A nanobody against a MurT ligase domain-containing protein

The target was a MurT ligase domain-containing protein from Frisingicoccus sp., or possibly one domain of it. Its site combined a helical surface, rich in hydrophobic and aromatic side chains, with more polar loops.

Target sequence: MKNPLKNLFGKKEKISEQWPSEEKVDREVIGQWNIVTFYSMEKDPKRSEAVLKMIAEETEDCTVILMDYNQREQIQGSENVGFIYDAEYEYLCRSHIKQVITVGKRCYDYKMRCLLADVPEEQIDTAFQISDAAELVKLSEVKNICFVISPSTRFEVEQIRTKLTVRMKKGAVE

Starting binder, a nanobody of 113 residues: QVQLQESGGGLVQAGGSLRLSCAASGNIELFPGSGWYRQAPGKEREFVAAISSRGITVYADSVKGRFTISRDNAKNTVYLQMNSLKPEDTAVYYCASYFYEYWGQGTQVTVSS

Predicted structure:
Amino acid sequence: MKNPLKNLFGKKEKISEQWPSEEKVDREVIGQWNIVTFYSMEKDPKRSEAVLKMIAEETEDCTVILMDYNQREQIQGSENVGFIYDAEYEYLCRSHIKQVITVGKRCYDYKMRCLLADVPEEQIDTAFQISDAAELVKLSEVKNICFVISPSTRFEVEQIRTKLTVRMKKGAVE
Amino acid sequence: QVQLQESGGGLVQAGGSLRLSCAASGNIELFPGSGWYRQAPGKEREFVAAISSRGITVYADSVKGRFTISRDNAKNTVYLQMNSLKPEDTAVYYCASYFYEYWGQGTQVTVSS
């Protein structure tokens, strides 16, 4: 049964209860790489900071993909972006963090925040379009690809992860 | 609290230039950064450019090389110099102060072909 939770007669698991109330990390090995998923939360700078601190404590060379914004929020004059500036992105200034990719509706705000944290500009890549993000990953330079995600970006992250997995499987086949 | 007031919008032919200004009324400082967003009819408001108190600038790819953001701290004013304007730049442009969540009421920029 490929998806037993969706095939249960008349009942569904409460999928929303699977989002961690605290920081969580999942790891998936694909070839020589790890896809490492850090479960953050939109508009929660303390949780974003805790995830960034966990990434700073990793030892493997990595790319960090920032996507813990609110995908469903309308960007209309009243949106508060202060949460990006309330978290300590200086945790991204570590020698093992070889690349930071800022993606989606907040990608330019993330870029400004990373520059303010003194992340070198040559290490920052930016993709406004979700479809462009997977090709930016410098697979030859890192072992870990770290996604920082929120509940509302899960679908968009899966699109990126799927394209990236294709690249990784091709790269693992000599 | 005070308001941000945009000015300098208008109608311009493609290839032309405009300079937008964003002034804070009262004694509010534009710290730690200020930026411009724009909204075309039927579209979401999108990032255009931002400048920090340290002078760090970020531009959306669609405007990089054509727009220049700057600030004058003595006047509490942020400027957006818009060169090589295209019809696609037609929008209401909003100035914002990040940490105080203040937005202006917008200034219309219309670029005719």

Residues are numbered sequentially along each chain, not by an antibody scheme. All structures and binding effects described here were computed rather than observed.

In the starting model, the binder's second complementarity-determining region (CDR2) laid Ser52, Ile56 and Val58 across a patch formed by target Tyr108, Lys111, Met112, Leu115 and Leu116, while its Arg54 paired with target Asp118. The framework engaged target residues including Lys105, Tyr108 and Asp109, and CDR3 rested on target Asn80, Val81 and Tyr85.

Round 1 tried Val58Asn in the binder, and predicted binding dropped sharply. The valine had packed against target Tyr108, Lys111 and Met112, whereas the variant could not be placed reliably on the target. An amide is costly to remove from water unless it finds hydrogen-bond partners, so asparagine was probably a poor match for this largely nonpolar surface.

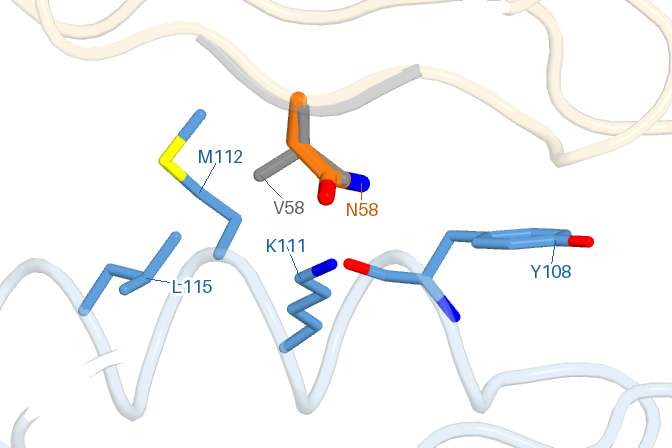
Val58Asn laid onto the earlier pose, with the old side chain in gray, the new one in orange, and target Tyr108, Lys111, Met112 and Leu115 in blue. Throughout, dashed lines are the polar contacts of just the one model drawn; the text follows the consensus of the predictions, so the two can differ.

With Ser52Tyr and Arg54Glu in place in round 2, the binder was predicted to bind far worse than the starting design. Binder Ser52 had rested on target Leu116, and Arg54 had made a hydrogen bond to that residue's backbone and a salt bridge with target Asp118. No dependable pose emerged. Glutamate may have repelled the aspartate, or tyrosine may have crowded the leucine; the round did not separate these effects.

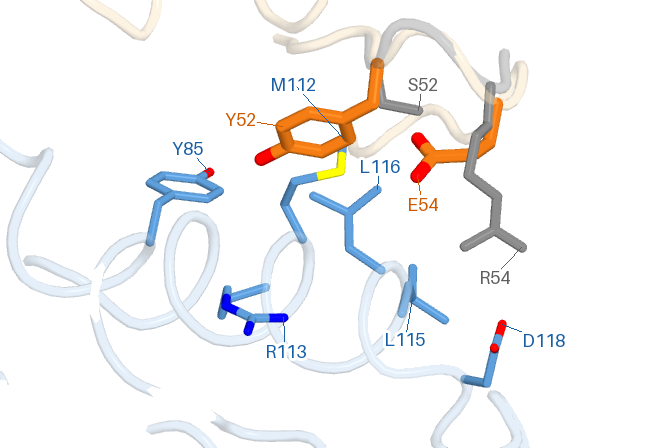
Ser52Tyr and Arg54Glu laid onto the earlier pose, near target Met112, Leu116 and Asp118.

Following Val58Pro in round 3, the target was expected to be bound much more weakly than by the starting design. The model gave no trustworthy replacement for the valine's contacts with target Tyr108, Lys111 and Met112. Proline is nonpolar, but it restricts the backbone and lacks an amide hydrogen, so the result suggested that shape mattered here as well as polarity.

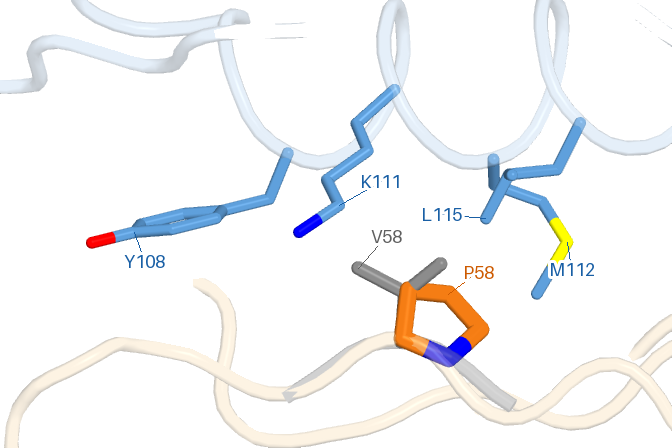
Val58Pro superimposed on the earlier pose, beside target Tyr108, Lys111, Met112 and Leu115.

Carrying Ser52Arg and Val58Thr in round 4, the modelled binder fell far short of the starting design. Its position on the target became uncertain. Threonine keeps valine's branched shape but would bring a hydroxyl toward target Tyr108 and Met112, while arginine would put a long, charged chain where serine had met target Leu116. Either could have been responsible.

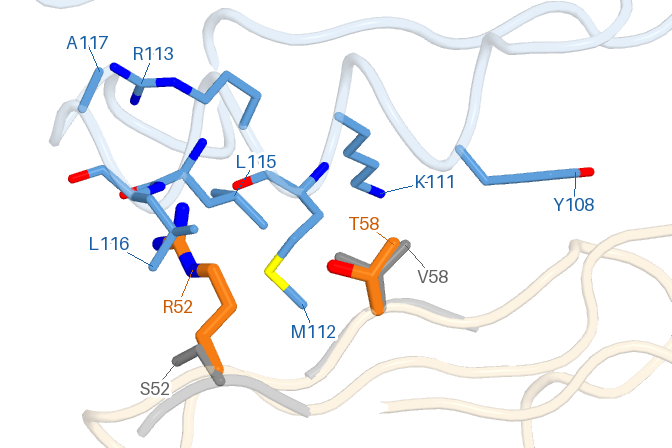
Ser52Arg and Val58Thr laid onto the earlier pose, with target Tyr108, Met112, Arg113 and Leu116.

Once Ser52Gly, Tyr98Trp and Phe99Tyr were introduced in round 5, binding was expected to decrease greatly. In the starting binder, Ser52 had touched target Leu116, Tyr98 had lain against target Val81 and Tyr85, and Phe99 had only grazed that tyrosine. The variant removed one small side chain and enlarged two aromatic ones, but without a reliable pose the loss could not be assigned among them.

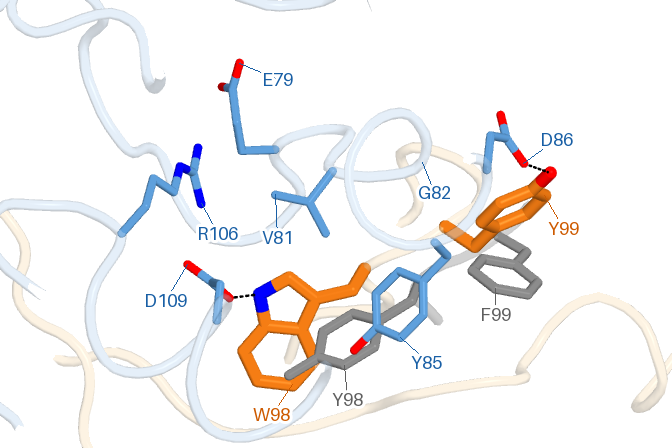
Tyr98Trp and Phe99Tyr, with target residues including Val81, Gly82, Tyr85 and Asp109.

Round 6 tried Ile28Thr in CDR1, and computed binding fell steeply. The isoleucine had made no lasting contact with the target, and the variant had no well-defined placement, so the contacts did not explain the result. The starting design remained the best design so far.

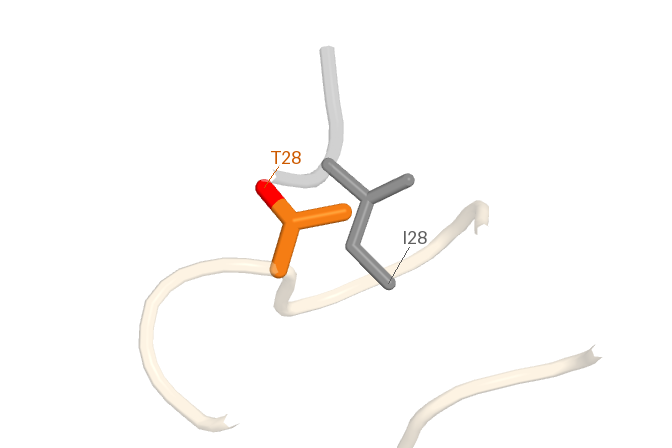
Ile28Thr, with no target residue near enough to be drawn.

With Tyr59Glu and Phe99Gly in place in round 7, the binder was predicted to bind better. Binder residue 59 only brushed target Tyr108, both before and after. In CDR3, Phe99 had grazed target Tyr85, whereas glycine lay lightly along target Asn80, Val81, Gly82 and Tyr85. Losing the ring may have let the loop settle closer, although neither substitution was tested alone. Both were carried forward.

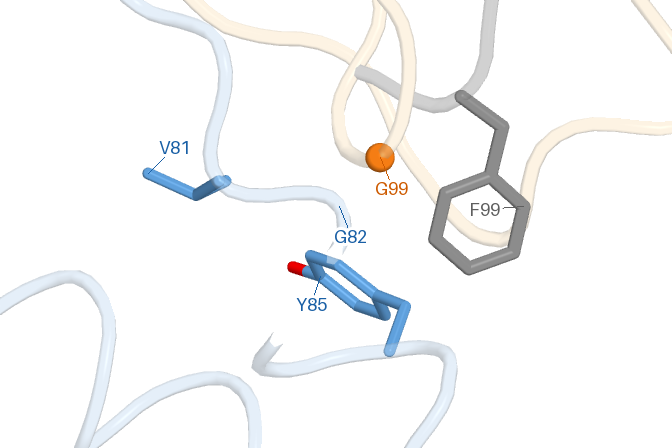
Phe99Gly beside target Val81, Gly82 and Tyr85.

Following Ile51Leu and Ile56Val in round 8, the target was expected to be bound far less well than by the new best design. Binder residue 51 stayed in marginal contact with target Met112. Ile56 had packed against target Leu115 and Leu116, while the shorter valine met Met112 and Leu115, and binder Tyr100 gained contact with target Asp109. Reduced cover of Leu116 or altered packing beneath CDR2 might have contributed, but these modest shifts did not clearly account for so large a loss.

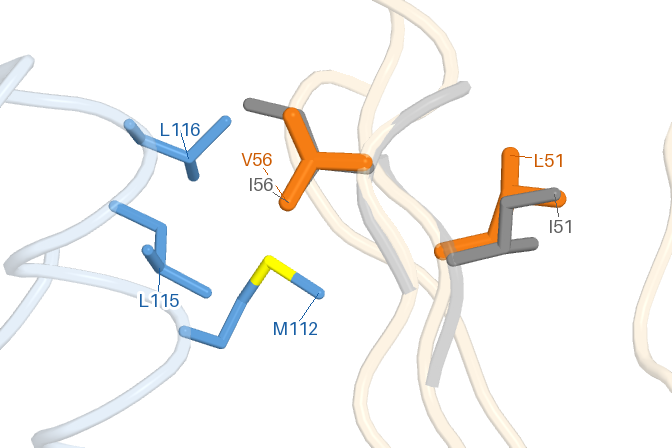
Ile56Val and Ile51Leu, with target Met112, Leu115 and Leu116.

Bearing Ser52Tyr, Tyr98Glu and Glu101Tyr in round 9, the binder appeared in the model to lag far behind the best design so far. Its Ser52 had contacted target Leu116 and its Tyr98 target Tyr85, while Glu101 had no steady partner. No convincing complex was obtained. Tyrosine at position 52 may have been too bulky, though it again came with other changes.

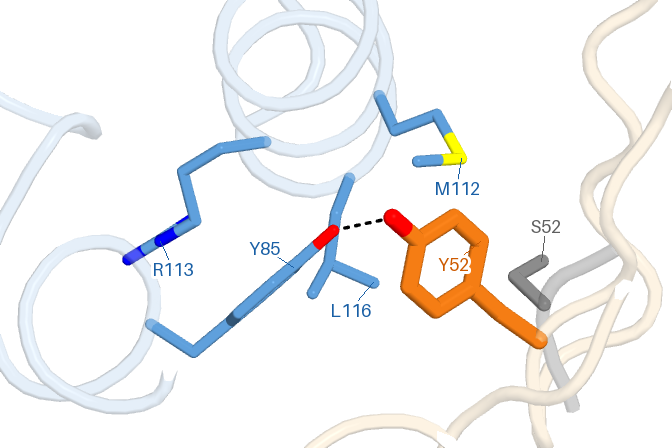
Ser52Tyr among target Tyr85, Met112, Arg113 and Leu116.

Once Ser52Gln and Ile56Met were made in round 10, binding was expected to decline by a wide margin. Both original side chains had leaned on target Leu116, and the isoleucine on Leu115 too. The new contacts could not be established. Longer, more flexible chains may have fitted this patch less well, even though methionine preserved hydrophobic character.

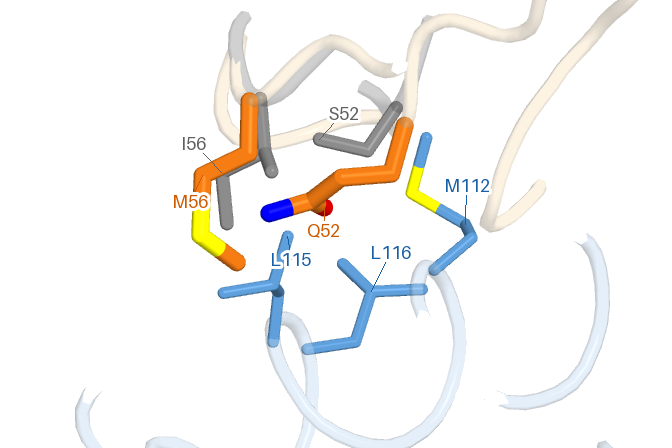
Ile56Met and Ser52Gln superimposed on the earlier pose, against target Met112, Leu115 and Leu116.

Round 11 tried Ser52Leu, Arg54Val and Ile56Trp, and predicted binding dropped heavily. The variant found no reliable pose. Valine could not keep the arginine's salt bridge with target Asp118, and the other two substitutions added bulk where the binder had met target Leu115 and Leu116. Making CDR2 more hydrophobic was apparently no substitute for matching size and charge.

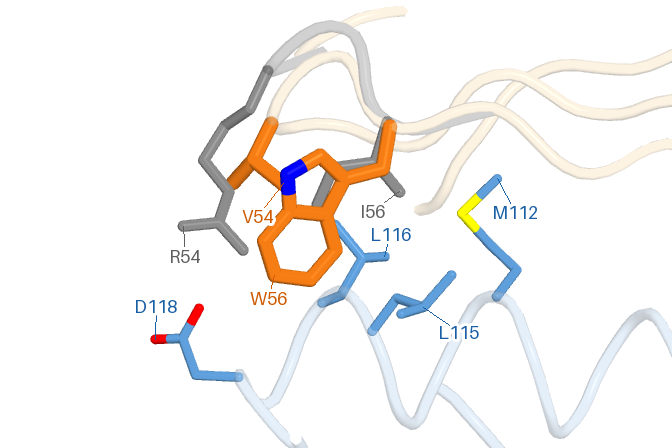
Ile56Trp and Arg54Val laid onto the earlier pose, with target Met112, Leu115, Leu116 and Asp118.

With Gly33Ile in place in round 12, the binder was predicted to bind better than the round 7 design. The CDR1 glycine had made no steady contact, whereas isoleucine reached target Tyr85, Met112 and Leu116. It probably filled vacant space beside these helical residues with a suitably nonpolar group. Elsewhere, binder Gly99 gained a backbone-to-backbone hydrogen bond with target Val81, and binder Trp103 came to rest on target Gly77. The substitution was kept.

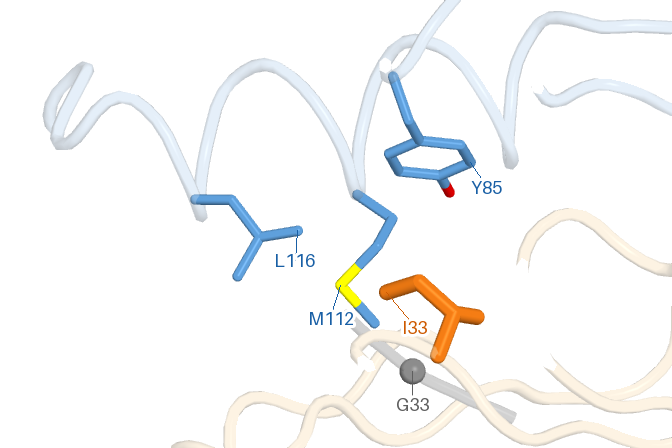
Gly33Ile with target Tyr85, Met112 and Leu116.

Following Arg54Ser and Val58Leu in round 13, the target was expected to be bound much less well than by the best design so far. Serine merely skimmed target Leu116, giving up the arginine's hydrogen bond to that backbone and its salt bridge with target Asp118. Leucine retained valine's target partners, Tyr108, Lys111 and Met112. The missing polar bonds were the more visible explanation, but a poorer fit of leucine could not be excluded.

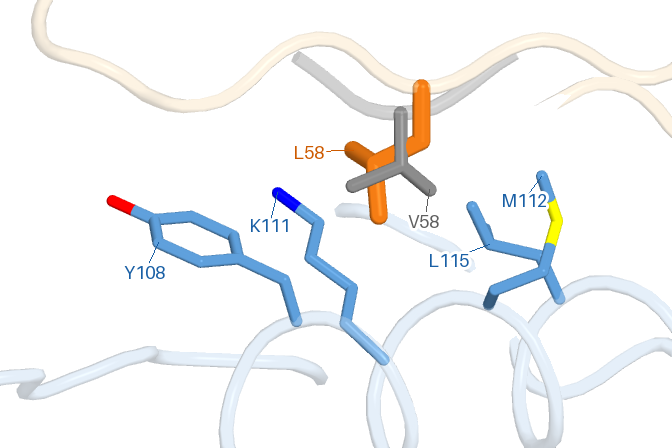
Val58Leu beside target Tyr108, Lys111, Met112 and Leu115.

Carrying Glu29Ser, Ser53Tyr and Tyr98Phe in round 14, the modelled binder outperformed the best design so far. Binder positions 29 and 98 had no persistent target contact before or after, and position 53 went from none to a glancing touch on target Leu116. That ring may have added a little nonpolar cover, but the contacts left the gain largely unexplained. All three substitutions were carried forward.

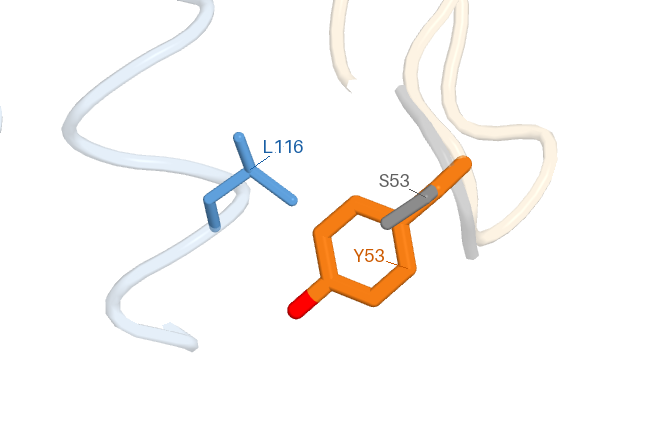
Ser53Tyr near target Leu116.

Once Ser52His was introduced in round 15, binding was expected to decrease relative to the round 14 design. Serine had packed against target Met112 and Leu116, while histidine kept only Leu116, and binder Arg54 lost its hydrogen bond to the backbone of that leucine. This isolated change suggested that a larger residue at position 52 disturbed the seating of the neighboring loop. Serine was retained.

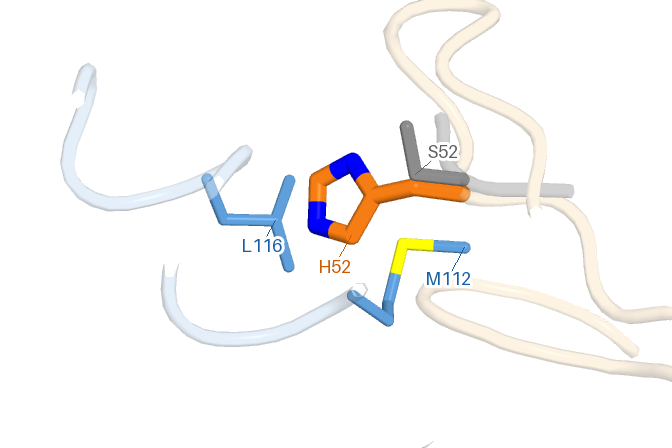
Ser52His with target Met112 and Leu116.

Round 16 tried Ile56Tyr and Val58Leu, and computed binding fell far below that of the best design so far. Both positions kept their target partners: Met112, Leu115 and Leu116 for residue 56, and Tyr108, Lys111 and Met112 for residue 58. However, binder Asp61 lost a hydrogen bond to target Tyr108, and binder Trp103 its packing against target Gly77. The larger side chains may have shifted the binder enough to loosen its framework contacts.

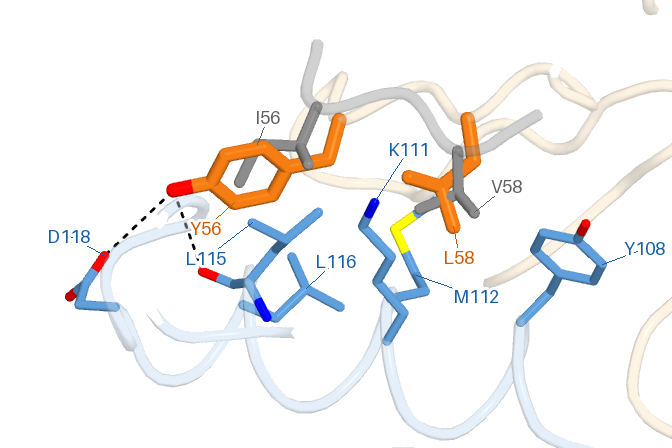
Val58Leu and Ile56Tyr, with target Tyr108, Lys111, Met112, Leu115 and Leu116.

The best design overall was that of round 14, which combined Glu29Ser, Gly33Ile, Ser53Tyr, Tyr59Glu, Tyr98Phe and Phe99Gly. It was predicted to bind far better than the starting design, and its interface was modelled with confidence.

Final sequence: QVQLQESGGGLVQAGGSLRLSCAASGNISLFPISGWYRQAPGKEREFVAAISYRGITVEADSVKGRFTISRDNAKNTVYLQMNSLKPEDTAVYYCASFGYEYWGQGTQVTVSS

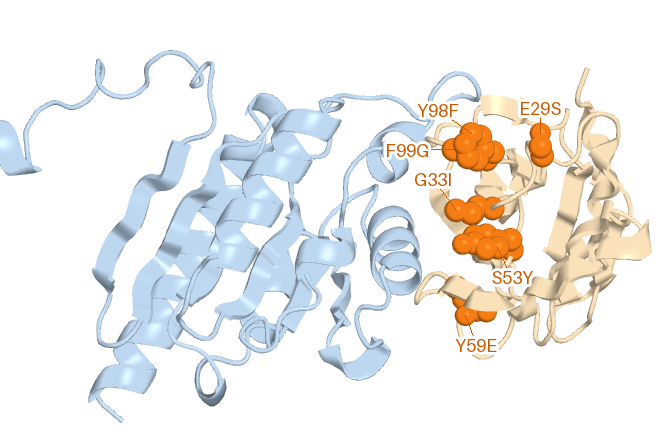
The whole final complex, with the target in pale blue, the binder in pale orange, and side chains that differ from the start as orange spheres.

The predictions favored a binder that met the target's helical patch with closely sized side chains: a small serine at 52, isoleucine at 56 and valine at 58. Arginine at 54 secured the edge through target Asp118 and the Leu116 backbone. Added hydrophobic bulk was favored at position 33, where isoleucine packed against target Tyr85 in the final model. In CDR3, the preferred design had glycine at 99, hydrogen-bonded to the backbone of target Val81, and tyrosine at 100, which lay against target Asn80 and Val81 and hydrogen-bonded to Asp109.

The framework carried much of the remaining interface, although its preferences were not tested. Binder Phe47, Ala60 and Asp61 gathered around target Tyr108, binder Tyr37 hydrogen-bonded to target Arg106 and Asp109, and binder Glu44 paired with target Lys105. Binder Arg45 and Trp103 held the target loop from Ile75 to Gly77.

The predictions argued directly against asparagine or proline at binder position 58, histidine at 52 and, for no evident reason, threonine at 28. Every other variant that replaced Ser52, Arg54, Ile56 or Val58 also fared far worse, though always with several changes at once. On balance, they favored preserving these four residues and adding nonpolar contact where space remained beside them.